The target was an SCP2 domain-containing protein from Clostridia: MYDKISEWIDNVLKNNIPDSIVAFCFNLYDDGNGTWSMELVGTKQFDLEDEDWACCEVTDFGTRQNPFAWAKSAEWDVILAEISDGLEKYLKVGNNAEILKKSSGVGVGFVDGNIKILYSK

The starting binder was a nanobody, numbered here sequentially along its chain: QVQLQESGGGLVQAGGSLRLSCAASGSDFRNIRMDWDRQAPGKQRELVATIYSYGATKYADSVKGRFTISRDNAKNTVYLQMNSLKPEDTAVYYCNARRRRGSPGGSQYWGQGTQVTVSS

Computed backbone of the complex, before any changes:
Amino acid sequence: MYDKISEWIDNVLKNNIPDSIVAFCFNLYDDGNGTWSMELVGTKQFDLEDEDWACCEVTDFGTRQNPFAWAKSAEWDVILAEISDGLEKYLKVGNNAEILKKSSGVGVGFVDGNIKILYSK
Amino acid sequence: QVQLQESGGGLVQAGGSLRLSCAASGSDFRNIRMDWDRQAPGKQRELVATIYSYGATKYADSVKGRFTISRDNAKNTVYLQMNSLKPEDTAVYYCNARRRRGSPGGSQYWGQGTQVTVSS
Repeated sequence: MYDKISEWIDNVLKNNIPDSIVAFCFNLYDDGNGTWSMELVGTKQFDLEDEDWACCEVTDFGTRQNPFAWAKSAEWDVILAEISDGLEKYLKVGNNAEILKKSSGVGVGFVDGNIKILYSK
Repeated sequence: QVQLQESGGGLVQAGGSLRLSCAASGSDFRNIRMDWDRQAPGKQRELVATIYSYGATKYADSVKGRFTISRDNAKNTVYLQMNSLKPEDTAVYYCNARRRRGSPGGSQYWGQGTQVTVSS
């Protein structure tokens, strides 16, 4: 799982990274029947007091054309924990983690739920 | 757009039960957080219960153990089972679809409300 996530993140981050990006968010989707998808967006703001900070996406960066998709029959909390652990590992040892860490923050969460903060300056 | 229609309100004696329904129509119901709120006369609207697309739930302290929120994604419907009703539960109850992020992002939508009256 981690090697596939790491490869996907590295491929996404080789694209042009707009200067307007203040923070990053990994958005999770429940696609049904034990299937899941994840996207990475850049955002124009980062605010620990405002749950909607990741709604302000930049328009010239993203992974909607090439999301990370997988299948696992598990409850949402197991899925979120597994993805969070993988992303935390990437932030420590991933090839391009410093690109993400130049931002004000990195979050993860289901698109209709709360955001877990994985990194903040 | 999402359209929401509540039903199941009415008059009930204290200690009784009611089940509210919220039928959603329109676009994607999957991946949308659904809430029940209520507003008593002269009071601000307050959050009663939340259900996330993936099944997690949250409740206001005043209703924990008495109310249960659920959803049926095949029927595009959210329910609120209200047991052990008290006169202070008297209010107009609203369902709402919360704004979400990602693609496609969405606006928040409210139903018209259903009256619940609990007599002592």

Nothing was measured in a lab; every structure and outcome was a computed prediction.

## Candidate 1: Arg30 and Ser103

Due to Arg30→Gly and Ser103→Asp in the binder, the predicted interaction was undermined, so the starting design remained the baseline. Arg30 had only grazed the target, while Ser103 had lain against target Arg64 and made a backbone hydrogen bond to target Tyr29. The variant could not be placed reliably, leaving its contacts unknown, and neither mutation could be singled out.

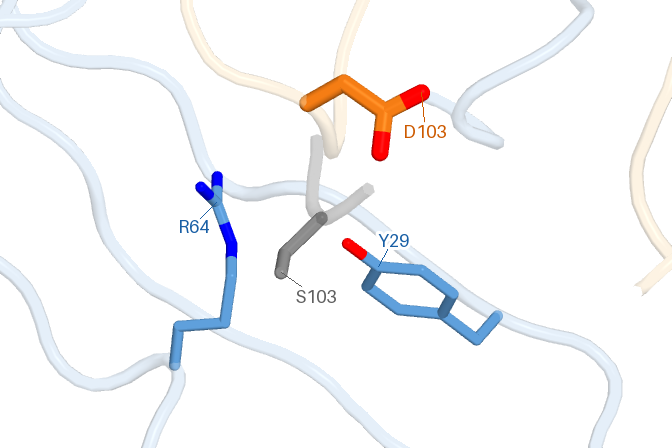
Ser103→Asp is shown with the old side chain in gray, the new one in orange, and target Tyr29 and Arg64 in blue. Dashes in these pictures mark polar contacts in a single prediction; only those that persist from model to model count as bonds in the text.

## Candidate 2: Arg30, Asn31 and Pro104

The variant carrying Arg30→Lys, Asn31→His and Pro104→Asp was predicted to bind more strongly and became the baseline. In CDR1, Lys30 now rested on target Asp31 and hydrogen-bonded to its backbone. His31 kept the asparagine's packing against target Tyr29 and its bond to the target Asp30 backbone, and added a hydrogen bond to target Asp31.

In CDR3, neither proline nor aspartate at 104 made a lasting contact, and binder Ser103 let go of target Tyr29 and Arg64. The added CDR1 bonds plausibly outweighed that loss.

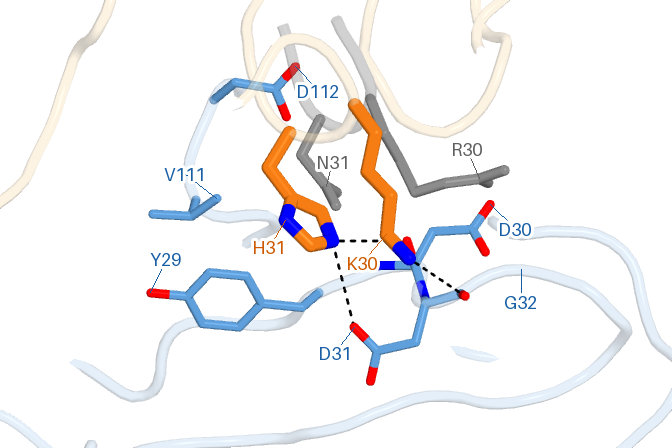
Asn31→His and Arg30→Lys are shown with target Tyr29, Asp30 and Asp31.

## Candidate 3: Leucine at 54

With Tyr54→Leu, the binder was predicted to grip the target far worse, and the baseline stood. This CDR2 tyrosine had nestled against target Trp76, Phe110 and Gly113. Leucine is hydrophobic but lacks a broad, flat ring, which probably suited the two aromatic partners. No dependable model of the complex emerged to check that reading.

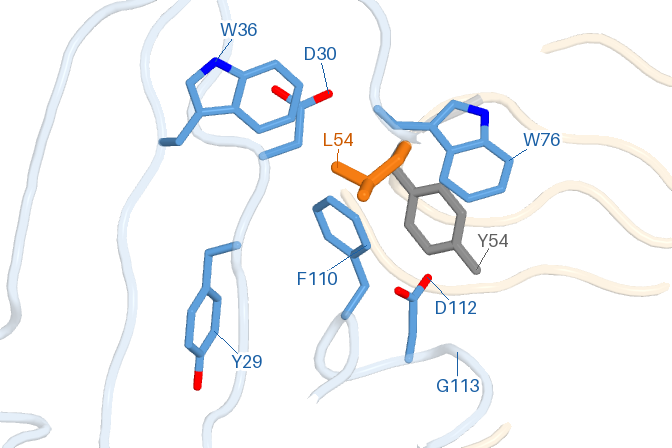
Tyr54→Leu is overlaid on the baseline's pose beside target Trp76, Phe110 and Gly113.

## Candidate 4: Methionine at 54

According to the prediction, Tyr54→Met made the binder far worse at holding the target, and it was dropped. Again the binder's placement was uncertain. Methionine is flexible and often packs well against rings, so this result suggested that target Trp76 and Phe110 needed more than a hydrophobic neighbor.

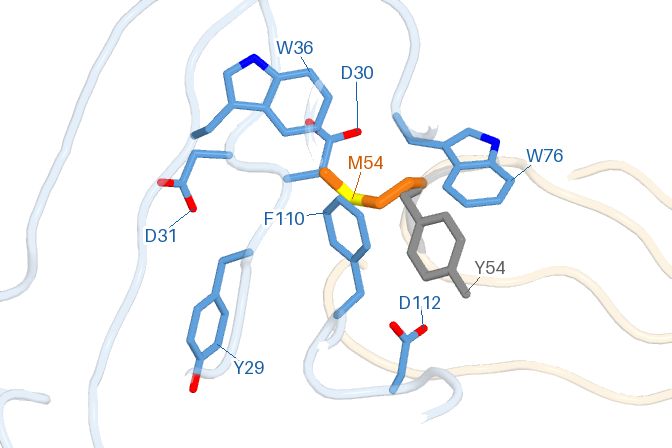
Tyr54→Met is overlaid on the baseline's pose beside target Trp76 and Phe110.

## Candidate 5: Arg33

Arg33→Ser undermined the modelled interaction and was not kept. Binder Arg33 had leaned on target Asp112 and hydrogen-bonded to it through its own backbone. Serine preserved both contacts and added hydrogen bonds to that aspartate's side chain and backbone. The contacts did not explain the decline, a reminder that extra hydrogen bonds need not improve an interface.

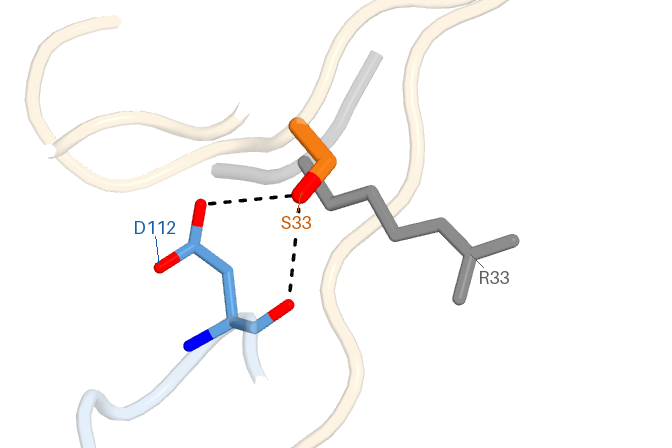
Arg33→Ser is shown with target Asp112.

## Candidate 6: Ile32 and Arg98

The variant with Ile32→Phe and Arg98→Lys was computed to bind more strongly than the baseline, and both mutations were carried forward. Binder residue 32 only brushed target Asp112 before and after. Lys98 gave up the arginine's salt bridge to target Asp52 and also just skimmed Asp112.

The gains appeared nearby: binder Arg99 packed against target Val111, binder Arg100 formed a backbone-to-backbone hydrogen bond with that valine, and binder Arg101 settled against target Asn27. The pair may have acted indirectly, by adjusting how CDR3 sat.

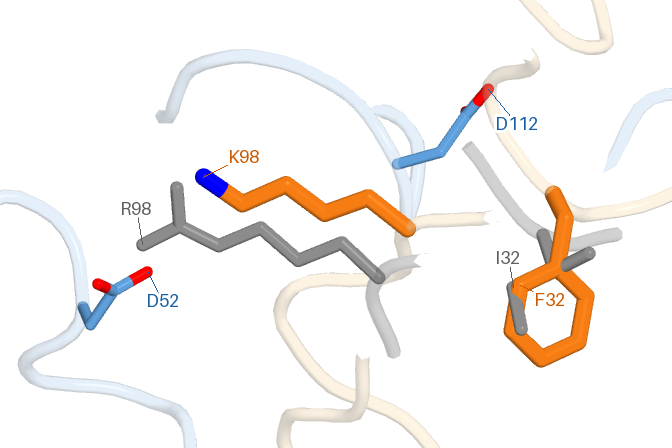
Arg98→Lys and Ile32→Phe are shown with target Asp52 and Asp112.

## Candidate 7: His31

With His31→Asn, the binder's predicted grip was far worse, so histidine stayed. This reversion isolated a mutation from candidate 2. Asparagine still met target Tyr29 and the Asp30 backbone, but lost the hydrogen bond to target Asp31. Elsewhere, binder Tyr54 left target Asp112, and binder Ser103 regained its backbone bond to target Tyr29. Histidine's slightly longer reach toward Asp31 was a likely reason for its advantage.

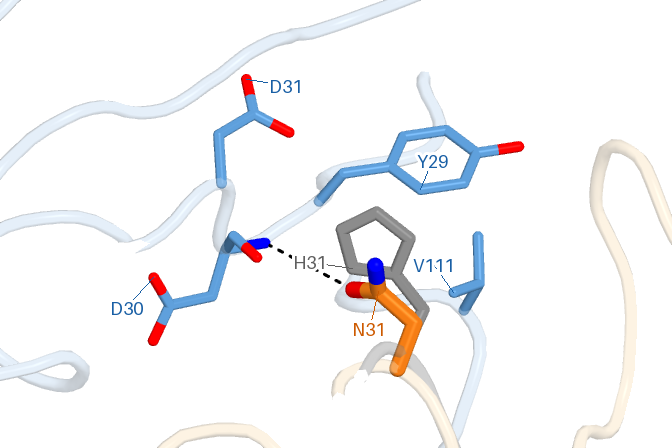
His31→Asn is shown with target Tyr29, Asp30 and Asp31.

## Candidate 8: Arg33, Tyr52 and Arg100

In the prediction, Arg33→Lys, Tyr52→Trp and Arg100→Lys made the binder worse at holding the target, and none was retained. Lys33 reproduced the arginine's contacts. Trp52 stayed on target Asp112 and bonded to its backbone, but lost the packing against target Gly113.

Lys100 kept hydrogen bonds to target Val111 and Asn114, yet lacked the salt bridges to target Glu51 and Asp52. Conserving charge had not conserved contacts, although any of the three mutations could have caused the decline.

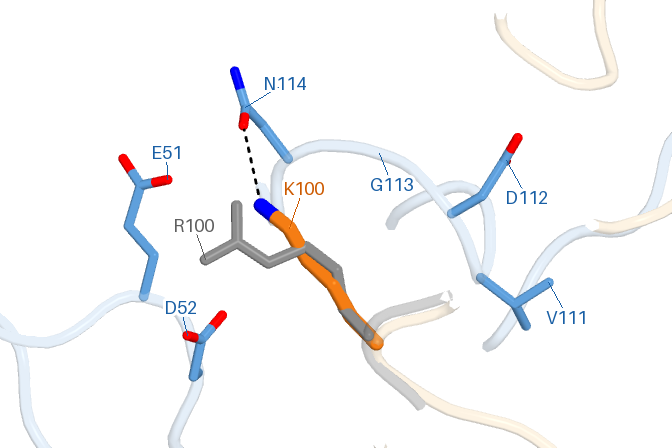
Arg100→Lys is shown with target Glu51, Asp52, Val111 and Asn114.

## Candidate 9: Ser53, Arg100 and Arg101

Due to Ser53→Asp, Arg100→Leu and Arg101→Lys, the computed interaction was severely undermined, and the baseline was unchanged. No trustworthy arrangement of the complex was found. Ser53 had hydrogen-bonded to target Asp112, which an aspartate might repel. Leucine could not form Arg100's salt bridges, and lysine had fewer donors for Arg101's hydrogen bonds to target Asn27 and the backbones of Phe110, Gly113 and Asn114. These possible costs could not be separated.

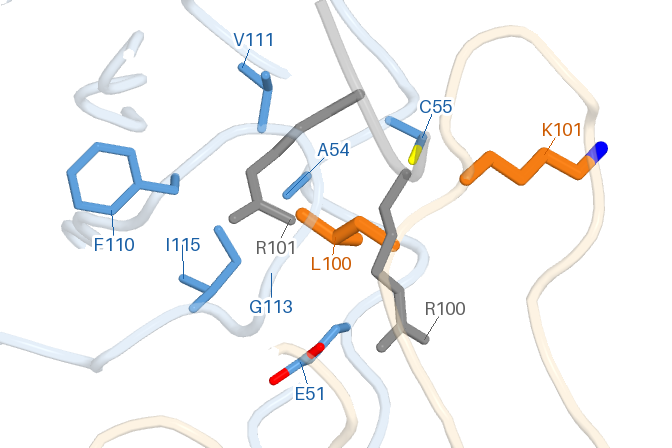
Arg100→Leu and Arg101→Lys are shown with target Glu51, Phe110, Val111 and Gly113.

## Candidate 10: Ser103

The Ser103→Tyr variant was expected to bind less strongly than the baseline and was set aside. Serine had sat against target Arg64, whereas the larger tyrosine hardly touched it. Binder Arg100 also lost its packing with target Asp112, and binder Arg101 traded a bond to the target backbone at Asn114 for one at Gly109. The ring may have been awkward to accommodate, nudging the rest of the loop.

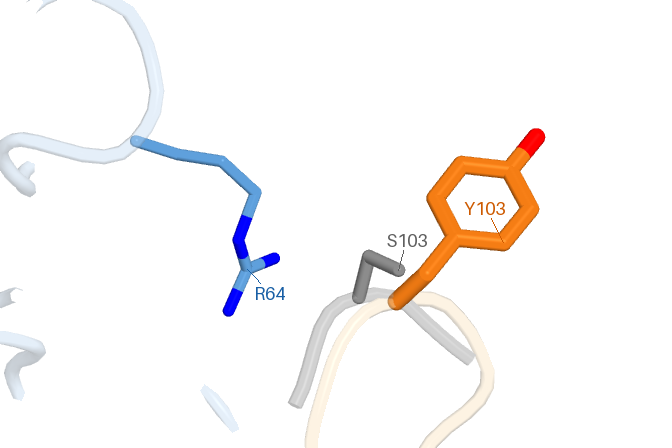
Ser103→Tyr is shown with target Arg64.

## Candidate 11: Phe32, Ala56 and Arg101

With Phe32→Lys, Ala56→Met and Arg101→Leu, the modelled binder gripped the target far worse, and all three were discarded. Binder residue 32 remained at the fringe, and Met56 lay against target Trp76 as alanine had. Leu101 still touched target Asn27 and Val111, but lost all the arginine's hydrogen bonds and its packing with target Ala54 and Ile115.

Binder Arg100 picked up target Ile115 and the Phe110 backbone while losing its salt bridges. Removing Arg101's network looked the likeliest cause, though that mutation was not tested alone.

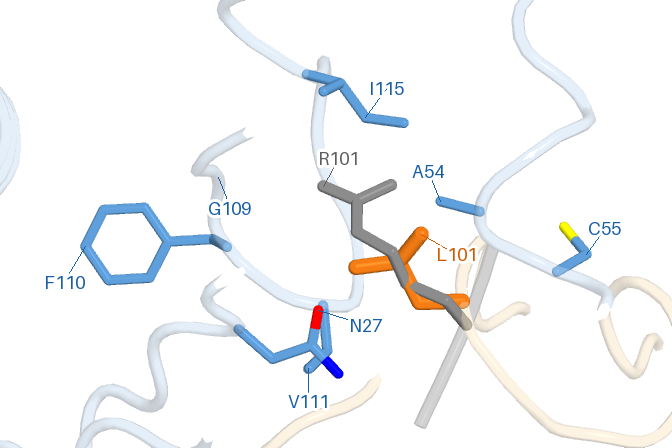
Arg101→Leu is shown with target Asn27, Ala54, Val111 and Ile115.

## Candidate 12: His31 and Tyr54

According to the prediction, His31→Glu and Tyr54→Pro made the binder far worse at holding the target, so the baseline stayed. The new contacts could not be read with confidence. Glutamate would bring a negative charge near target Asp30 and Asp31, while proline would remove the ring facing target Trp76 and Phe110 and constrain the CDR2 backbone. Either could have been costly.

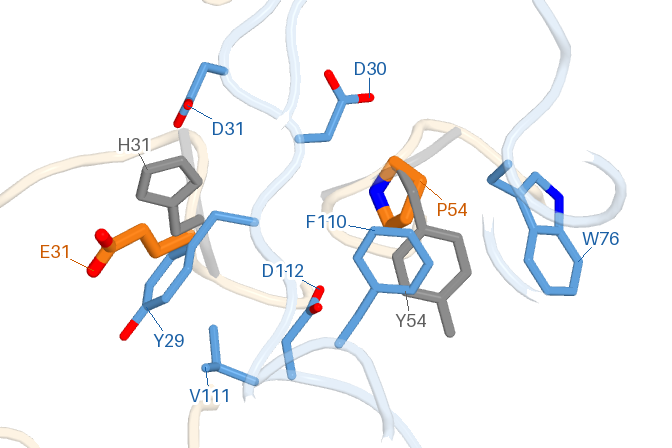
Tyr54→Pro and His31→Glu are overlaid on the baseline's pose with target Asp30, Asp31, Trp76 and Phe110.

## Candidate 13: Tyr54 and Arg100

Together, Tyr54→Arg and Arg100→Tyr greatly undermined the predicted interaction and were not adopted. Arg54 kept the tyrosine's packing partners and added a salt bridge to target Asp112. Tyr100, however, only rested on target Cys55, without the arginine's salt bridges or hydrogen bonds.

Although binder Tyr52 and Ser53 gained bonds, binder His31 lost its hold on target Tyr29, Asp30 and Asp31. Gains in CDR2 apparently could not offset disruption of the other two loops.

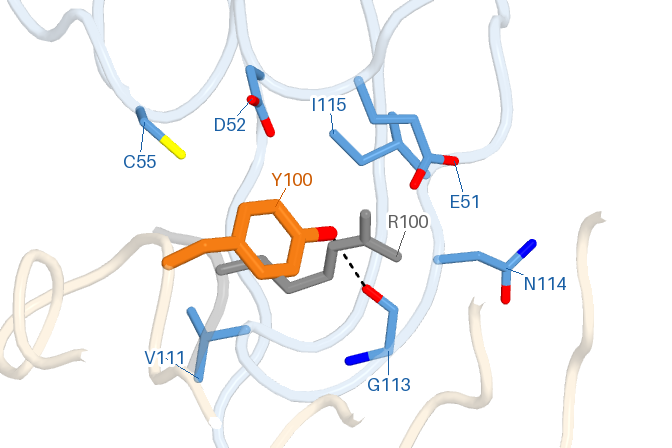
Arg100→Tyr is shown with target Glu51, Asp52, Cys55 and Val111.

## Candidate 14: Arg100, Arg101 and Gly102

The variant with Arg100→Lys, Arg101→Asn and Gly102→Arg was predicted to bind less strongly than the baseline and went no further. Asn101 scarcely reached the target, but Lys100 took over part of Arg101's role, contacting target Ala54, Val111, Ile115 and the Phe110 backbone. Arg102 placed a positive charge close to target Arg64, which binder Ser103 no longer packed against. Incomplete replacement of Arg101 and charge repulsion may both have contributed.

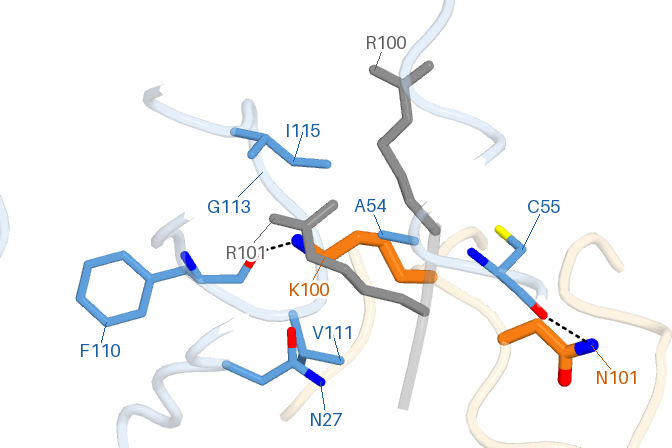
Arg100→Lys and Arg101→Asn are shown with target Ala54, Phe110, Val111 and Ile115.

## Candidate 15: Ser53

With Ser53→Asn, the binder was predicted to grip the target far worse, so serine was retained. It had hydrogen-bonded to target Asp112 through both its backbone and its hydroxyl. Asparagine can also donate hydrogen bonds, but was perhaps too large for this close arrangement. The variant's position was too uncertain to confirm that.

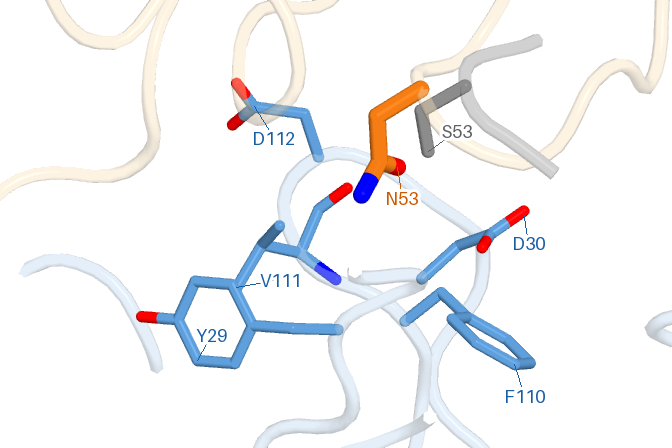
Ser53→Asn is shown with target Phe110, Val111 and Asp112.

## Candidate 16: Arg99

In the prediction, Arg99→Tyr made the binder better at holding the target, and it joined the baseline. Tyrosine lay against target Val111 and Asp112 just as arginine had, but the binder shifted. Its Arg100 abandoned the salt bridges to target Glu51 and Asp52, hydrogen-bonded to target Asn27 and packed against target Ala54 and Cys55, largely taking Arg101's former place. Binder Tyr54 slipped off target Asp112. The benefit probably came from reseating CDR3, since the mutated residue gained no new partners.

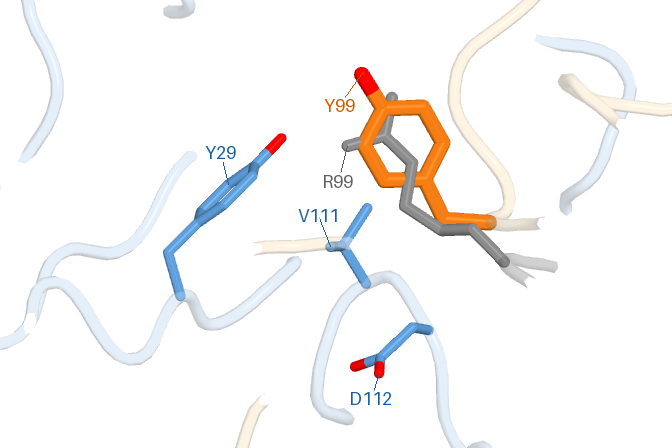
Arg99→Tyr is shown with target Tyr29, Val111 and Asp112.

## What the predictions favored

Candidate 16 was the best design overall, with a confidently modelled interface and far better predicted binding than the start. It carried Arg30→Lys, Asn31→His, Ile32→Phe, Arg98→Lys, Arg99→Tyr and Pro104→Asp.

Its sequence was: QVQLQESGGGLVQAGGSLRLSCAASGSDFKHFRMDWDRQAPGKQRELVATIYSYGATKYADSVKGRFTISRDNAKNTVYLQMNSLKPEDTAVYYCNAKYRRGSDGGSQYWGQGTQVTVSS

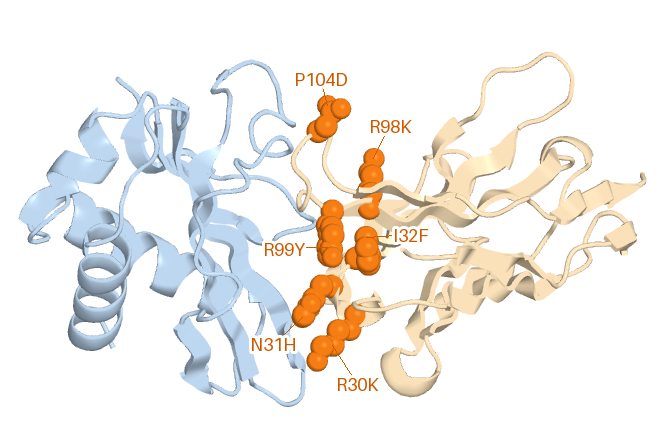
The whole final complex is shown with the target in pale blue, the binder in pale orange and the side chains that differ from the start as orange spheres.

In CDR1, the predictions favored hydrogen-bond donors facing target Asp30 and Asp31, above all binder His31, with Lys30 alongside. At binder position 33, arginine did better than serine against target Asp112. In CDR2, they favored the small hydroxyl of Ser53 for that same aspartate and the aromatic ring of Tyr54 for target Trp76 and Phe110, flanked by packing from binder Tyr52 and Ala56.

In CDR3, they favored Tyr99 over target Val111 and Asp112, and an arginine, finally Arg100, reaching target Asn27 and the backbones of Gly109, Phe110 and Gly113. Small residues completed the interface through backbone hydrogen bonds: binder Gly102 to target Glu57, Ser103 to target Lys44, and Gly105 and Gly106 to target Cys55.

The changes to avoid, judged by single mutations, were nonaromatic replacements for Tyr54, asparagine at binder position 31 or 53, serine at 33 and tyrosine at 103. Replacing Arg100 or Arg101 was also disfavored, though only ever in combination with other mutations. Salt bridges to target Glu51 and Asp52 appeared expendable, whereas every improved design kept a long, donor-rich arginine against the target backbone around Val111.